# Designing a minibinder against a DUF4625 protein

A phenylalanine on a loop, beside a run of beta strands, is the landmark of this site on a DUF4625 domain-containing protein from Gemmatimonadota. The sequence used may be just one domain of that protein.

Target sequence: MSLALICGCAVVLAGCEEERTGGEVVGPLGGPRVAESVLALEVIDGVPVGITDIFVQGEDVHLWVHWEDLDPPHEAEAVWFDPSAEQVGFTVLEIRGRAAEQITVFTLELTQFSETGRWDVELYLDGEFQRSHSFLVVDILPG

Starting binder, 77 residues: NVYQSEEELGPGIIIYYAKQPKKPTKKVLLQFLLFEILVEEGLKMGMSEEDVTRLVKEIVSKMSEEEIEEMLRILLQ

Computed backbone of the complex, before any changes:
Amino acid sequence: MSLALICGCAVVLAGCEEERTGGEVVGPLGGPRVAESVLALEVIDGVPVGITDIFVQGEDVHLWVHWEDLDPPHEAEAVWFDPSAEQVGFTVLEIRGRAAEQITVFTLELTQFSETGRWDVELYLDGEFQRSHSFLVVDILPG
Amino acid sequence: NVYQSEEELGPGIIIYYAKQPKKPTKKVLLQFLLFEILVEEGLKMGMSEEDVTRLVKEIVSKMSEEEIEEMLRILLQ
């Protein structure tokens, strides 16, 4: 057994420690998942810019989602709720590309008359709830 | 009317975009209609678009649900 194998085991143990963390499930790929999702003011060249959960009337709300371990085709859905908890719409994306890692962006356009207060967006993949985000919409003309 | 588009960002990475047109409530719809009616004349009177927006919000904020529905009926005839 070479010293390189022993050092390789130490480095591999750092990587393999993912499989030994029994209290927090950090293991092999368990199928399609959201690796990251954020709300942002813009998406530029696939990158969320101005990550925030506070928006002004008249701004666009972008839900940027980074998927991992996809096995396309999939149907991704964002469901938008206003401050009255009424569903005001939904956006459906068909993920057709073969890559296991892909990005989806769901956009809600606010106007100067959009309801102010707490909004929610729910994210679904193939009808299965993934997560939700809350955001605040403030008046463009406070006073 | 959902708009979907896609873009390749590099090998094996595809980004999908969709926009959701918001369905307006009756209150929001009335605010849009009143803004469209008042904005040109308001501008002629020296109001900014922000002033017109504020005026429309104030007008509608004082209306009951029944008054909103009646005004919409009149405006959309």

Every structure and every change in binding here comes from computation, not experiment. Each mutant is made from, and compared with, the baseline, meaning the best design so far. Mutations are always in the binder.

Mutant 1. E6→P + E50→Q removes acidic side chains from the first strand and second helix. The starting design has no reliable placement on the target, so their contacts are unknown. Predicted binding is essentially unchanged, and the mutant is no easier to place. The start remains the baseline.

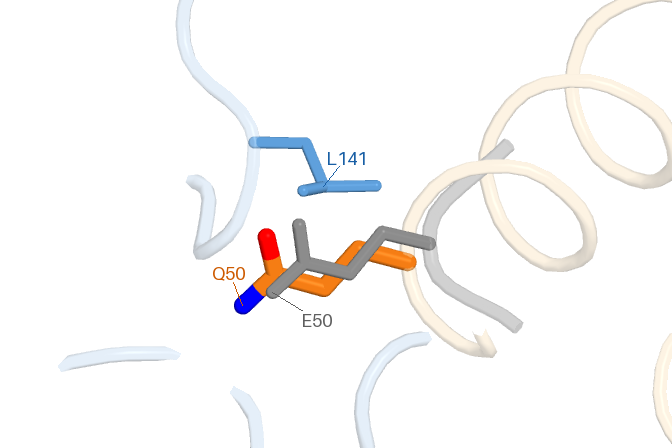
E50→Q near target L141, with the old side chain in gray, the new one in orange and the target in blue. The close-ups each come from a single predicted structure, whose polar contacts are dashed; the text follows the consensus of the predictions, so the two can differ.

Mutant 2. Y17→L + K19→R trades an aromatic ring for a branched chain, and one positive residue for another, in the second strand. The result is a predicted loss. Without a dependable complex, there are no contacts to explain it.

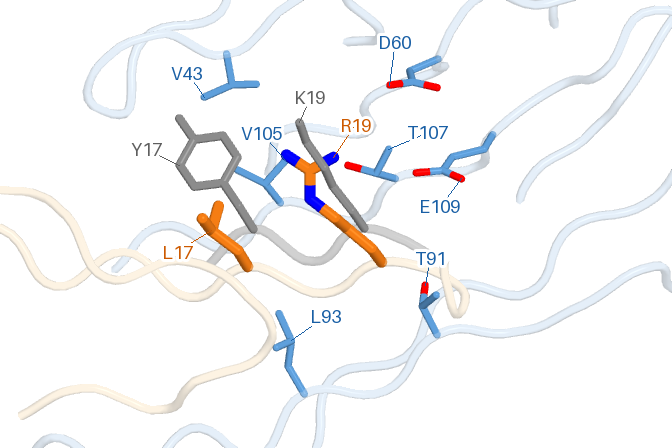
Y17→L + K19→R, with target residues including V43, V105, T107 and E109.

Mutant 3. K57→Y replaces a flexible, charged residue in the second helix with an aromatic one. A loss is predicted. The charge or shape of lysine may matter, though the binder's position is still uncertain.

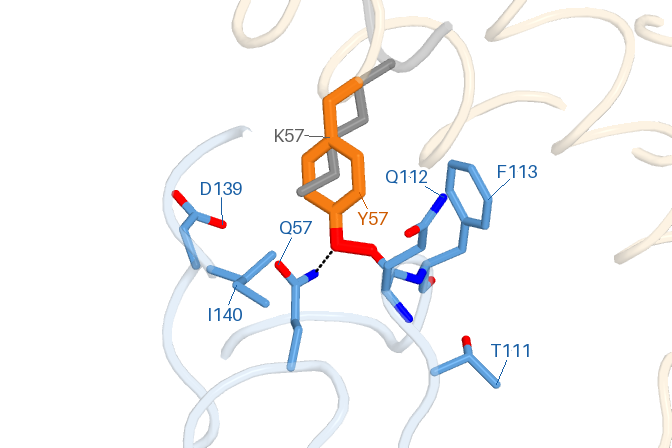
K57→Y near target Q57, Q112, F113 and D139.

Mutant 4. G12→P + I14→L stiffens the loop before the second strand and reshapes a side chain within that strand. The pair brings a predicted loss. Proline forbids many backbone angles open to glycine, but either mutation could be responsible.

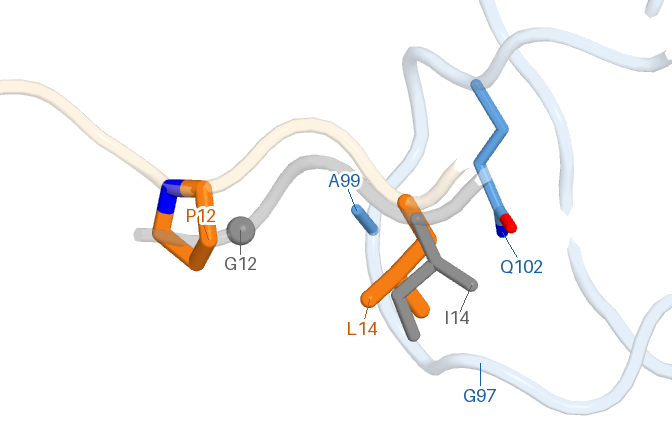
G12→P + I14→L beside target G97, A99 and Q102.

Mutant 5. I14→L now appears alone. It gives a predicted loss even without the proline. No trustworthy contacts are available, but leucine's weaker preference for strands is a possible cause.

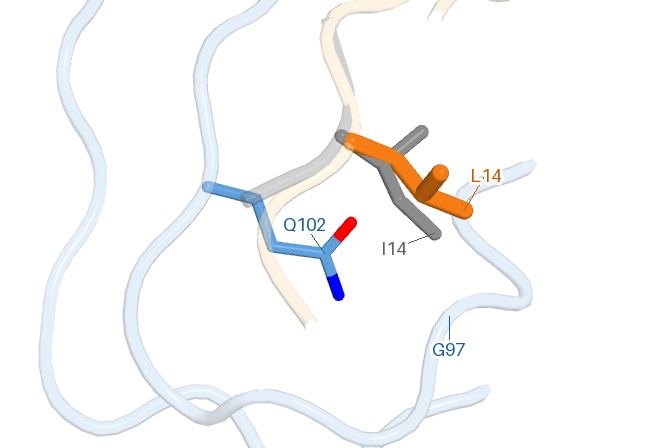
I14→L beside target G97 and Q102.

Mutant 6. K22→R + F35→Y alters the loop after the second strand and adds a hydroxyl in the first helix. This yields a predicted gain, and both mutations enter the baseline. The binder now has a credible placement, with R22 against target L108 and W119, and Y35 against the landmark phenylalanine, target F113. Arginine's flat end and tyrosine's ring both suit aromatic neighbours, so either could be helping.

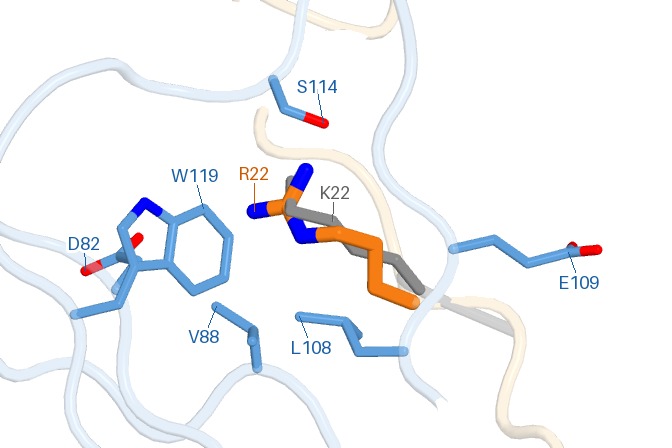
K22→R among target V88, L108, E109 and W119.

Mutant 7. I14→F + F32→M changes the second strand, where I14 hydrogen-bonds through its backbone to target Q102 and I103, and the first helix, where F32 rests on target T111 and F113. A gain is predicted, and both are carried forward. F14 keeps the backbone bonds and lies against target G97, while M32 only grazes target F113. Binder G12 gains a backbone bond to target R98, and binder E7 no longer sits near the like-charged target D45. A ring covering glycine is a plausible benefit, but it is not tested alone.

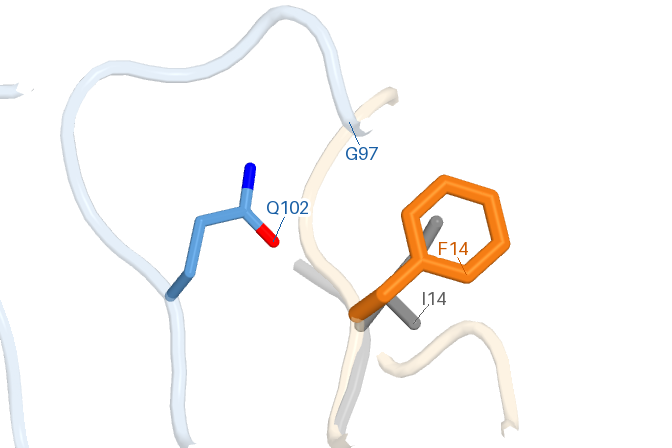
I14→F next to target G97 and Q102.

Mutant 8. Y16→V + A18→W redistributes bulk along the second strand. Y16 contacts target L93, I95, Q102 and T104 and hydrogen-bonds to the backbone of R96 and G97, while A18 sits against target T91 and L93. The predicted loss is large. The binder shifts, leaving V16 with only target L93 and W18 with only T91, and neither pairs with the target's backbone any more. Valine probably leaves a gap, tryptophan may crowd the strand, or both.

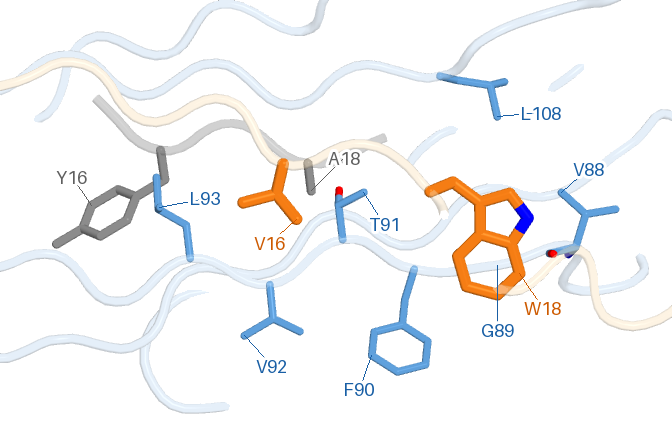
Y16→V + A18→W near target T91 and L93, with the old binder overlaid on the new placement.

Mutant 9. K19→H + K57→S replaces lysines that form salt bridges, K19 with target E109 and K57 with target D139. K57 also hydrogen-bonds to target Q57 and the Q112 backbone, and leans on F113. A large predicted loss follows. H19 touches only target T107, and S57 scarcely reaches F113. The missing charge pairs are a likely cause, though their shares cannot be separated.

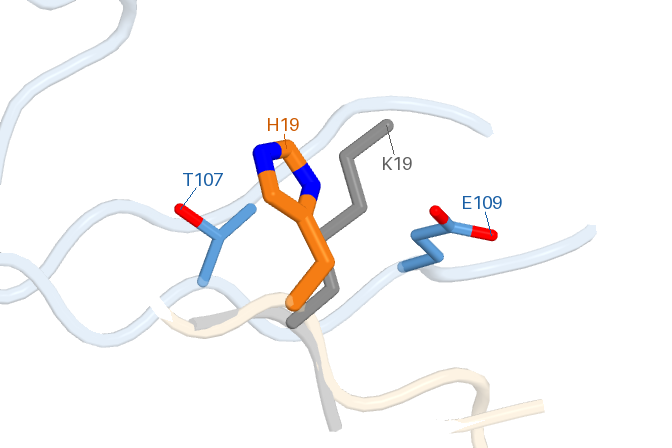
K19→H beside target T107 and E109.

Mutant 10. I15→M + K27→I changes a strand residue nestled against target G46, I103 and V105, and a first-helix residue that just brushes target E115. The mutant suffers a large predicted loss and can no longer be placed reliably. Position 15 is the likelier culprit, given its closer packing.

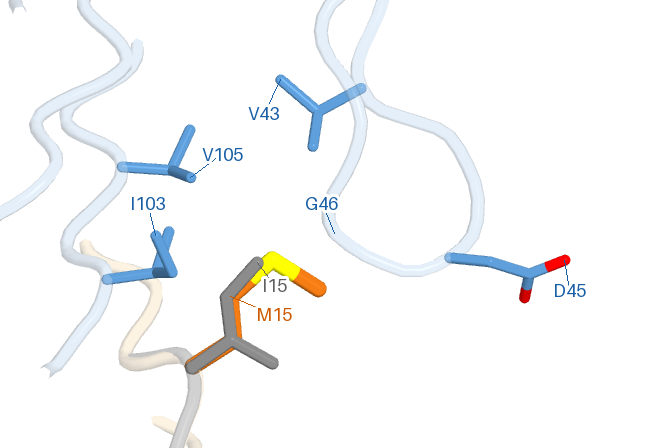
I15→M near target G46, I103 and V105.

Mutant 11. Q31→G removes a first-helix side chain that rests on target F113. Predicted binding holds about level, and the mutation is not kept. G31 makes little contact, but binder M32 now settles against target T111, which may compensate.

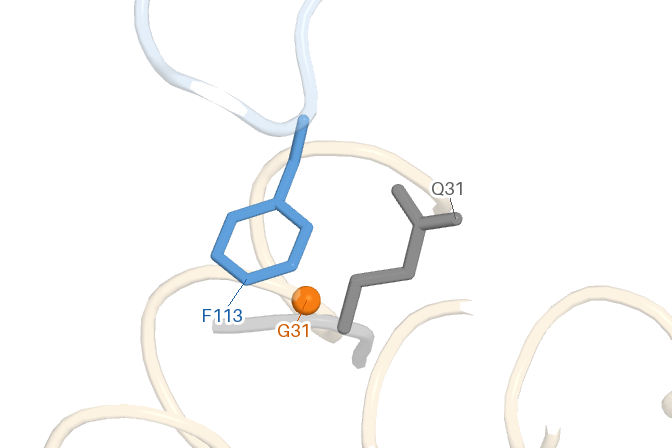
Q31→G beside target F113.

Mutant 12. Q20→E + R54→K alters the end of the second strand and the second helix. Q20 contacts target W80, G89, F90 and L108 and hydrogen-bonds to F90, T91 and T107, while R54 lies on target L141. The outcome is a predicted loss. E20 keeps those hydrogen bonds but leaves W80 and L108, and K54 still meets L141. A negative charge may be poorly tolerated in so hydrophobic a spot, although K54 could contribute.

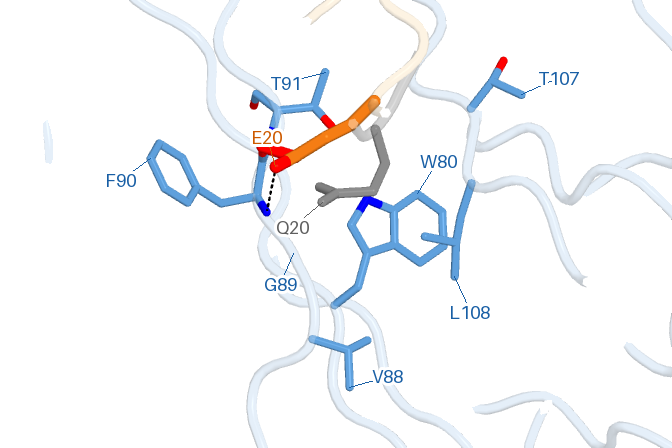
Q20→E among target W80, F90, T91 and L108.

Mutant 13. F14→Y + Y17→F adds a hydroxyl to the ring on target G97 and takes one from the ring on target V105. Together they produce a predicted loss. Both residues keep their partners, so the contacts do not explain it.

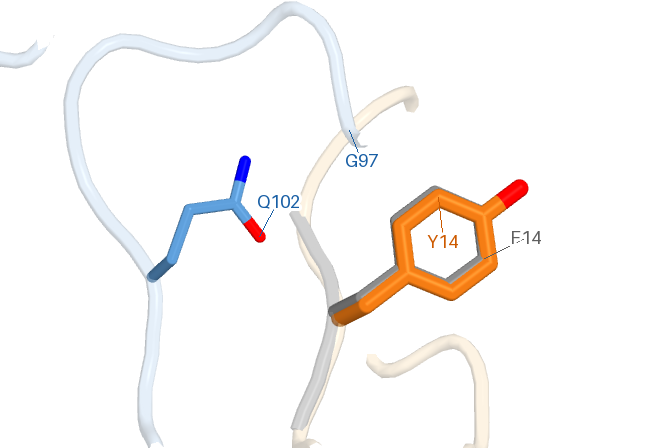
F14→Y next to target G97 and Q102.

Mutant 14. I15→L + Y17→E changes neighbours on one face of the second strand, both touching target V105, with I15 also on G46 and I103. A large loss is predicted, and the binder's placement becomes uncertain. Glutamate is probably a poor partner for this nonpolar patch, and leucine may fit it less well than isoleucine.

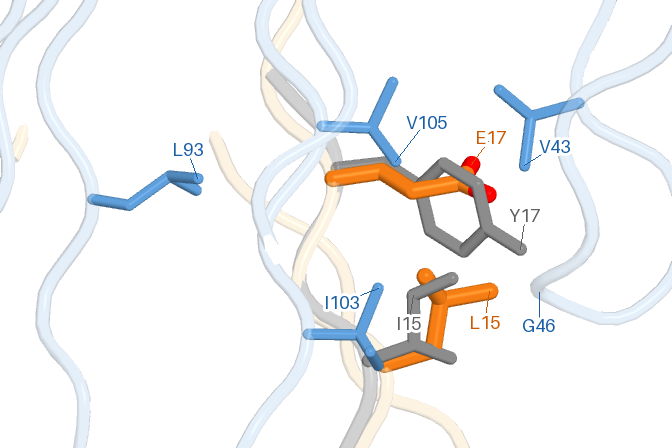
I15→L + Y17→E near target G46, I103 and V105.

Mutant 15. I15→K, on its own, brings a charge to that patch of target G46, I103 and V105. It causes a large predicted loss. K15 retains only V105, and binder G12 loses its backbone bonds to target R98, A99 and Q102. Hydrophobic packing here seems to help hold the adjoining loop in place.

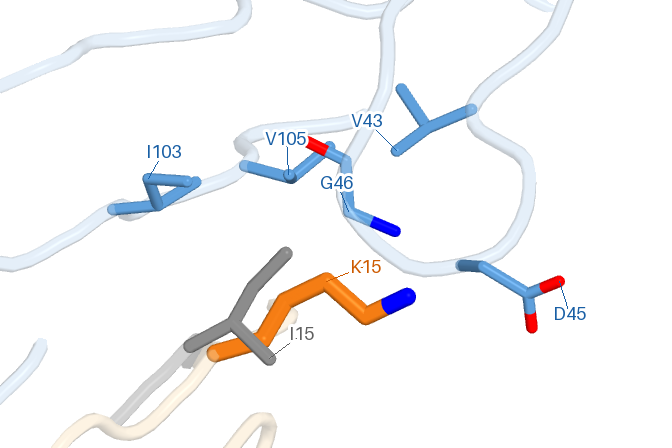
I15→K near target D45, G46, I103 and V105.

Mutant 16. Y16→S + T53→L shrinks the tyrosine lying across target L93 and I95, and enlarges a second-helix residue touching target Q112, F113 and L141. The prediction is a large loss. L53 keeps the same partners, whereas S16 holds only target L93 and a backbone bond to V105. Binder Q4 and G12 also lose hydrogen bonds. As in mutant 8, this points to the missing tyrosine without isolating it.

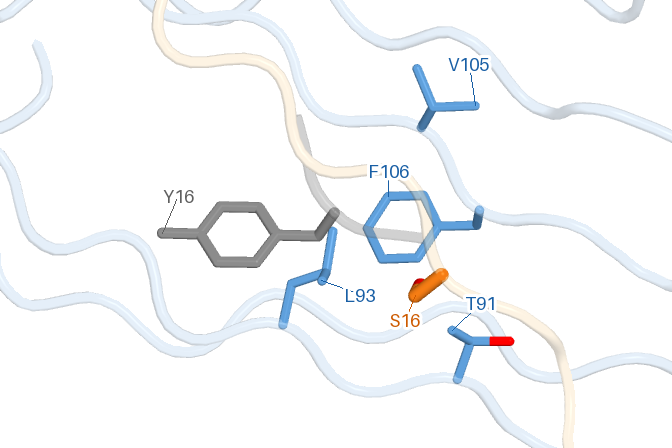
Y16→S near target L93 and V105, with the old binder overlaid on the new placement.

Mutant 17. Y17→L + K57→R replaces the ring on target V105 and the lysine paired with target D139. The pair incurs a large predicted loss. Both new residues keep the old contacts, and binder Y16 gains a hydrogen bond to target Q102, but binder Q4 and G12 lose theirs to target V92 and Q102, respectively. Subtly altered strand seating is possible, though the contacts hardly account for the size of the effect.

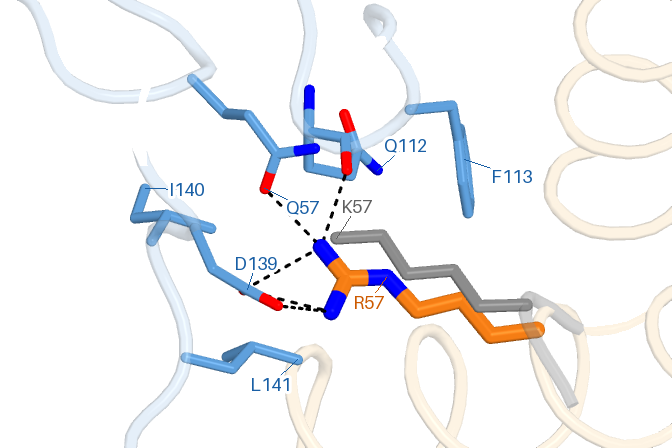
K57→R near target Q57, Q112, F113 and D139.

Mutant 18. R54→L makes the helix residue resting on target L141 hydrophobic. What follows is a predicted loss. L54 still touches L141, so the contacts offer no explanation, although arginine's reach or charge may be useful beside this acidic target.

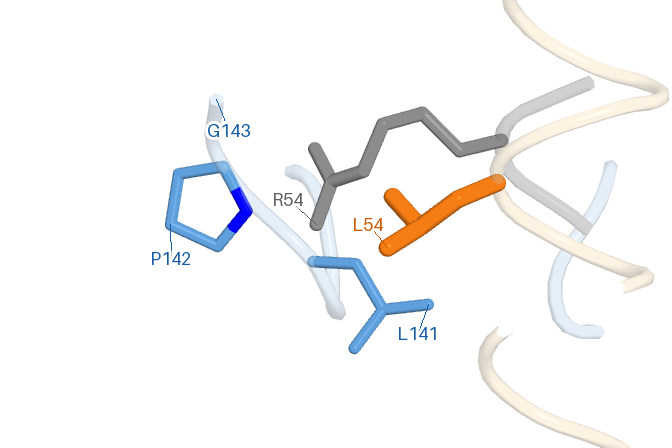
R54→L beside target L141, P142 and G143.

Mutant 19. R22→P changes the loop after the second strand, where the arginine, in the current baseline, only skims target T111. It delivers a large predicted gain and is kept. P22 tucks against target V88, L108 and W119. Binder Q20 gains backbone pairing with target E109, binder K23 meets target V88, and binder T25 hydrogen-bonds to target E115, although binder K19 gives up its salt bridge. Proline's compact ring probably fits the hydrophobic patch while steadying the loop.

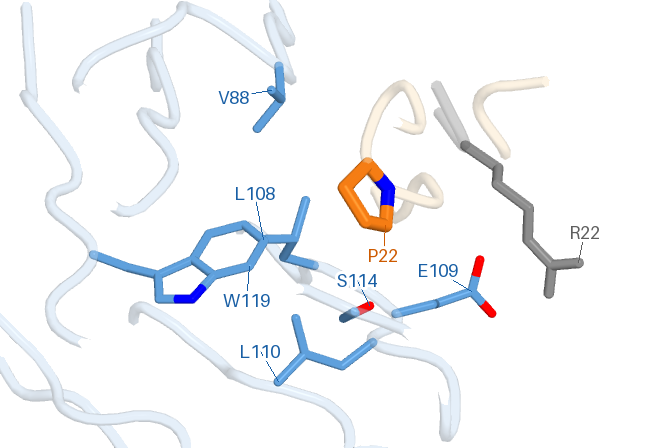
R22→P near target V88, L108 and W119, with the old binder overlaid on the new placement.

The best design is mutant 19, which carries I14→F + K22→P + F32→M + F35→Y relative to the start. It shows a large predicted gain overall and a confidently modelled interface.

Final sequence: NVYQSEEELGPGIFIYYAKQPPKPTKKVLLQMLLYEILVEEGLKMGMSEEDVTRLVKEIVSKMSEEEIEEMLRILLQ

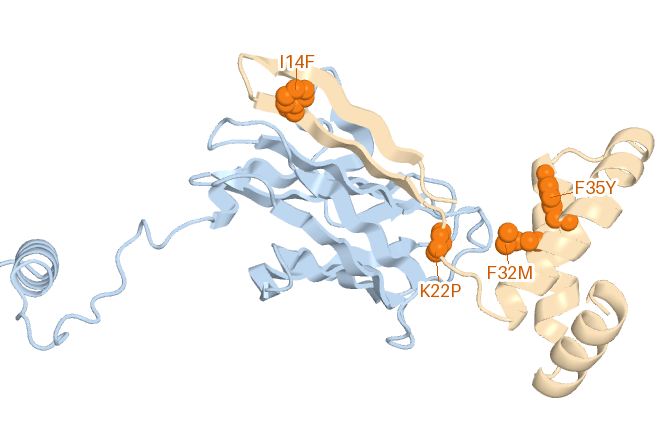
The final complex, with the target in pale blue, the binder in pale orange and side chains that differ from the start as orange spheres.

The predictions favor a binder that extends the target's sheet, pairing the backbone of binder residues 14 to 20 with target I103, V105, T107 and E109. Along that strand they favor isoleucine at 15 against target I103 and V105. Paired mutations suggest, less firmly, phenylalanine at 14, tyrosines at 16 and 17, a small residue at 18 and neutral glutamine at 20. At the strand's ends, binder G12 bonds to a target loop, and proline at 22 is preferred against target V88, L108 and W119.

The binder's helices surround target F113 with V28, Q31, Y35, T53, V56 and K57, of which Q31 appears dispensable. Here the predictions favor keeping lysine at 57, paired with target D139, and arginine at 54, beside target L141. They argue against charge at 15 and probably 17, against shrinking Y16, and against assuming that a similar side chain with the same contacts will serve equally well.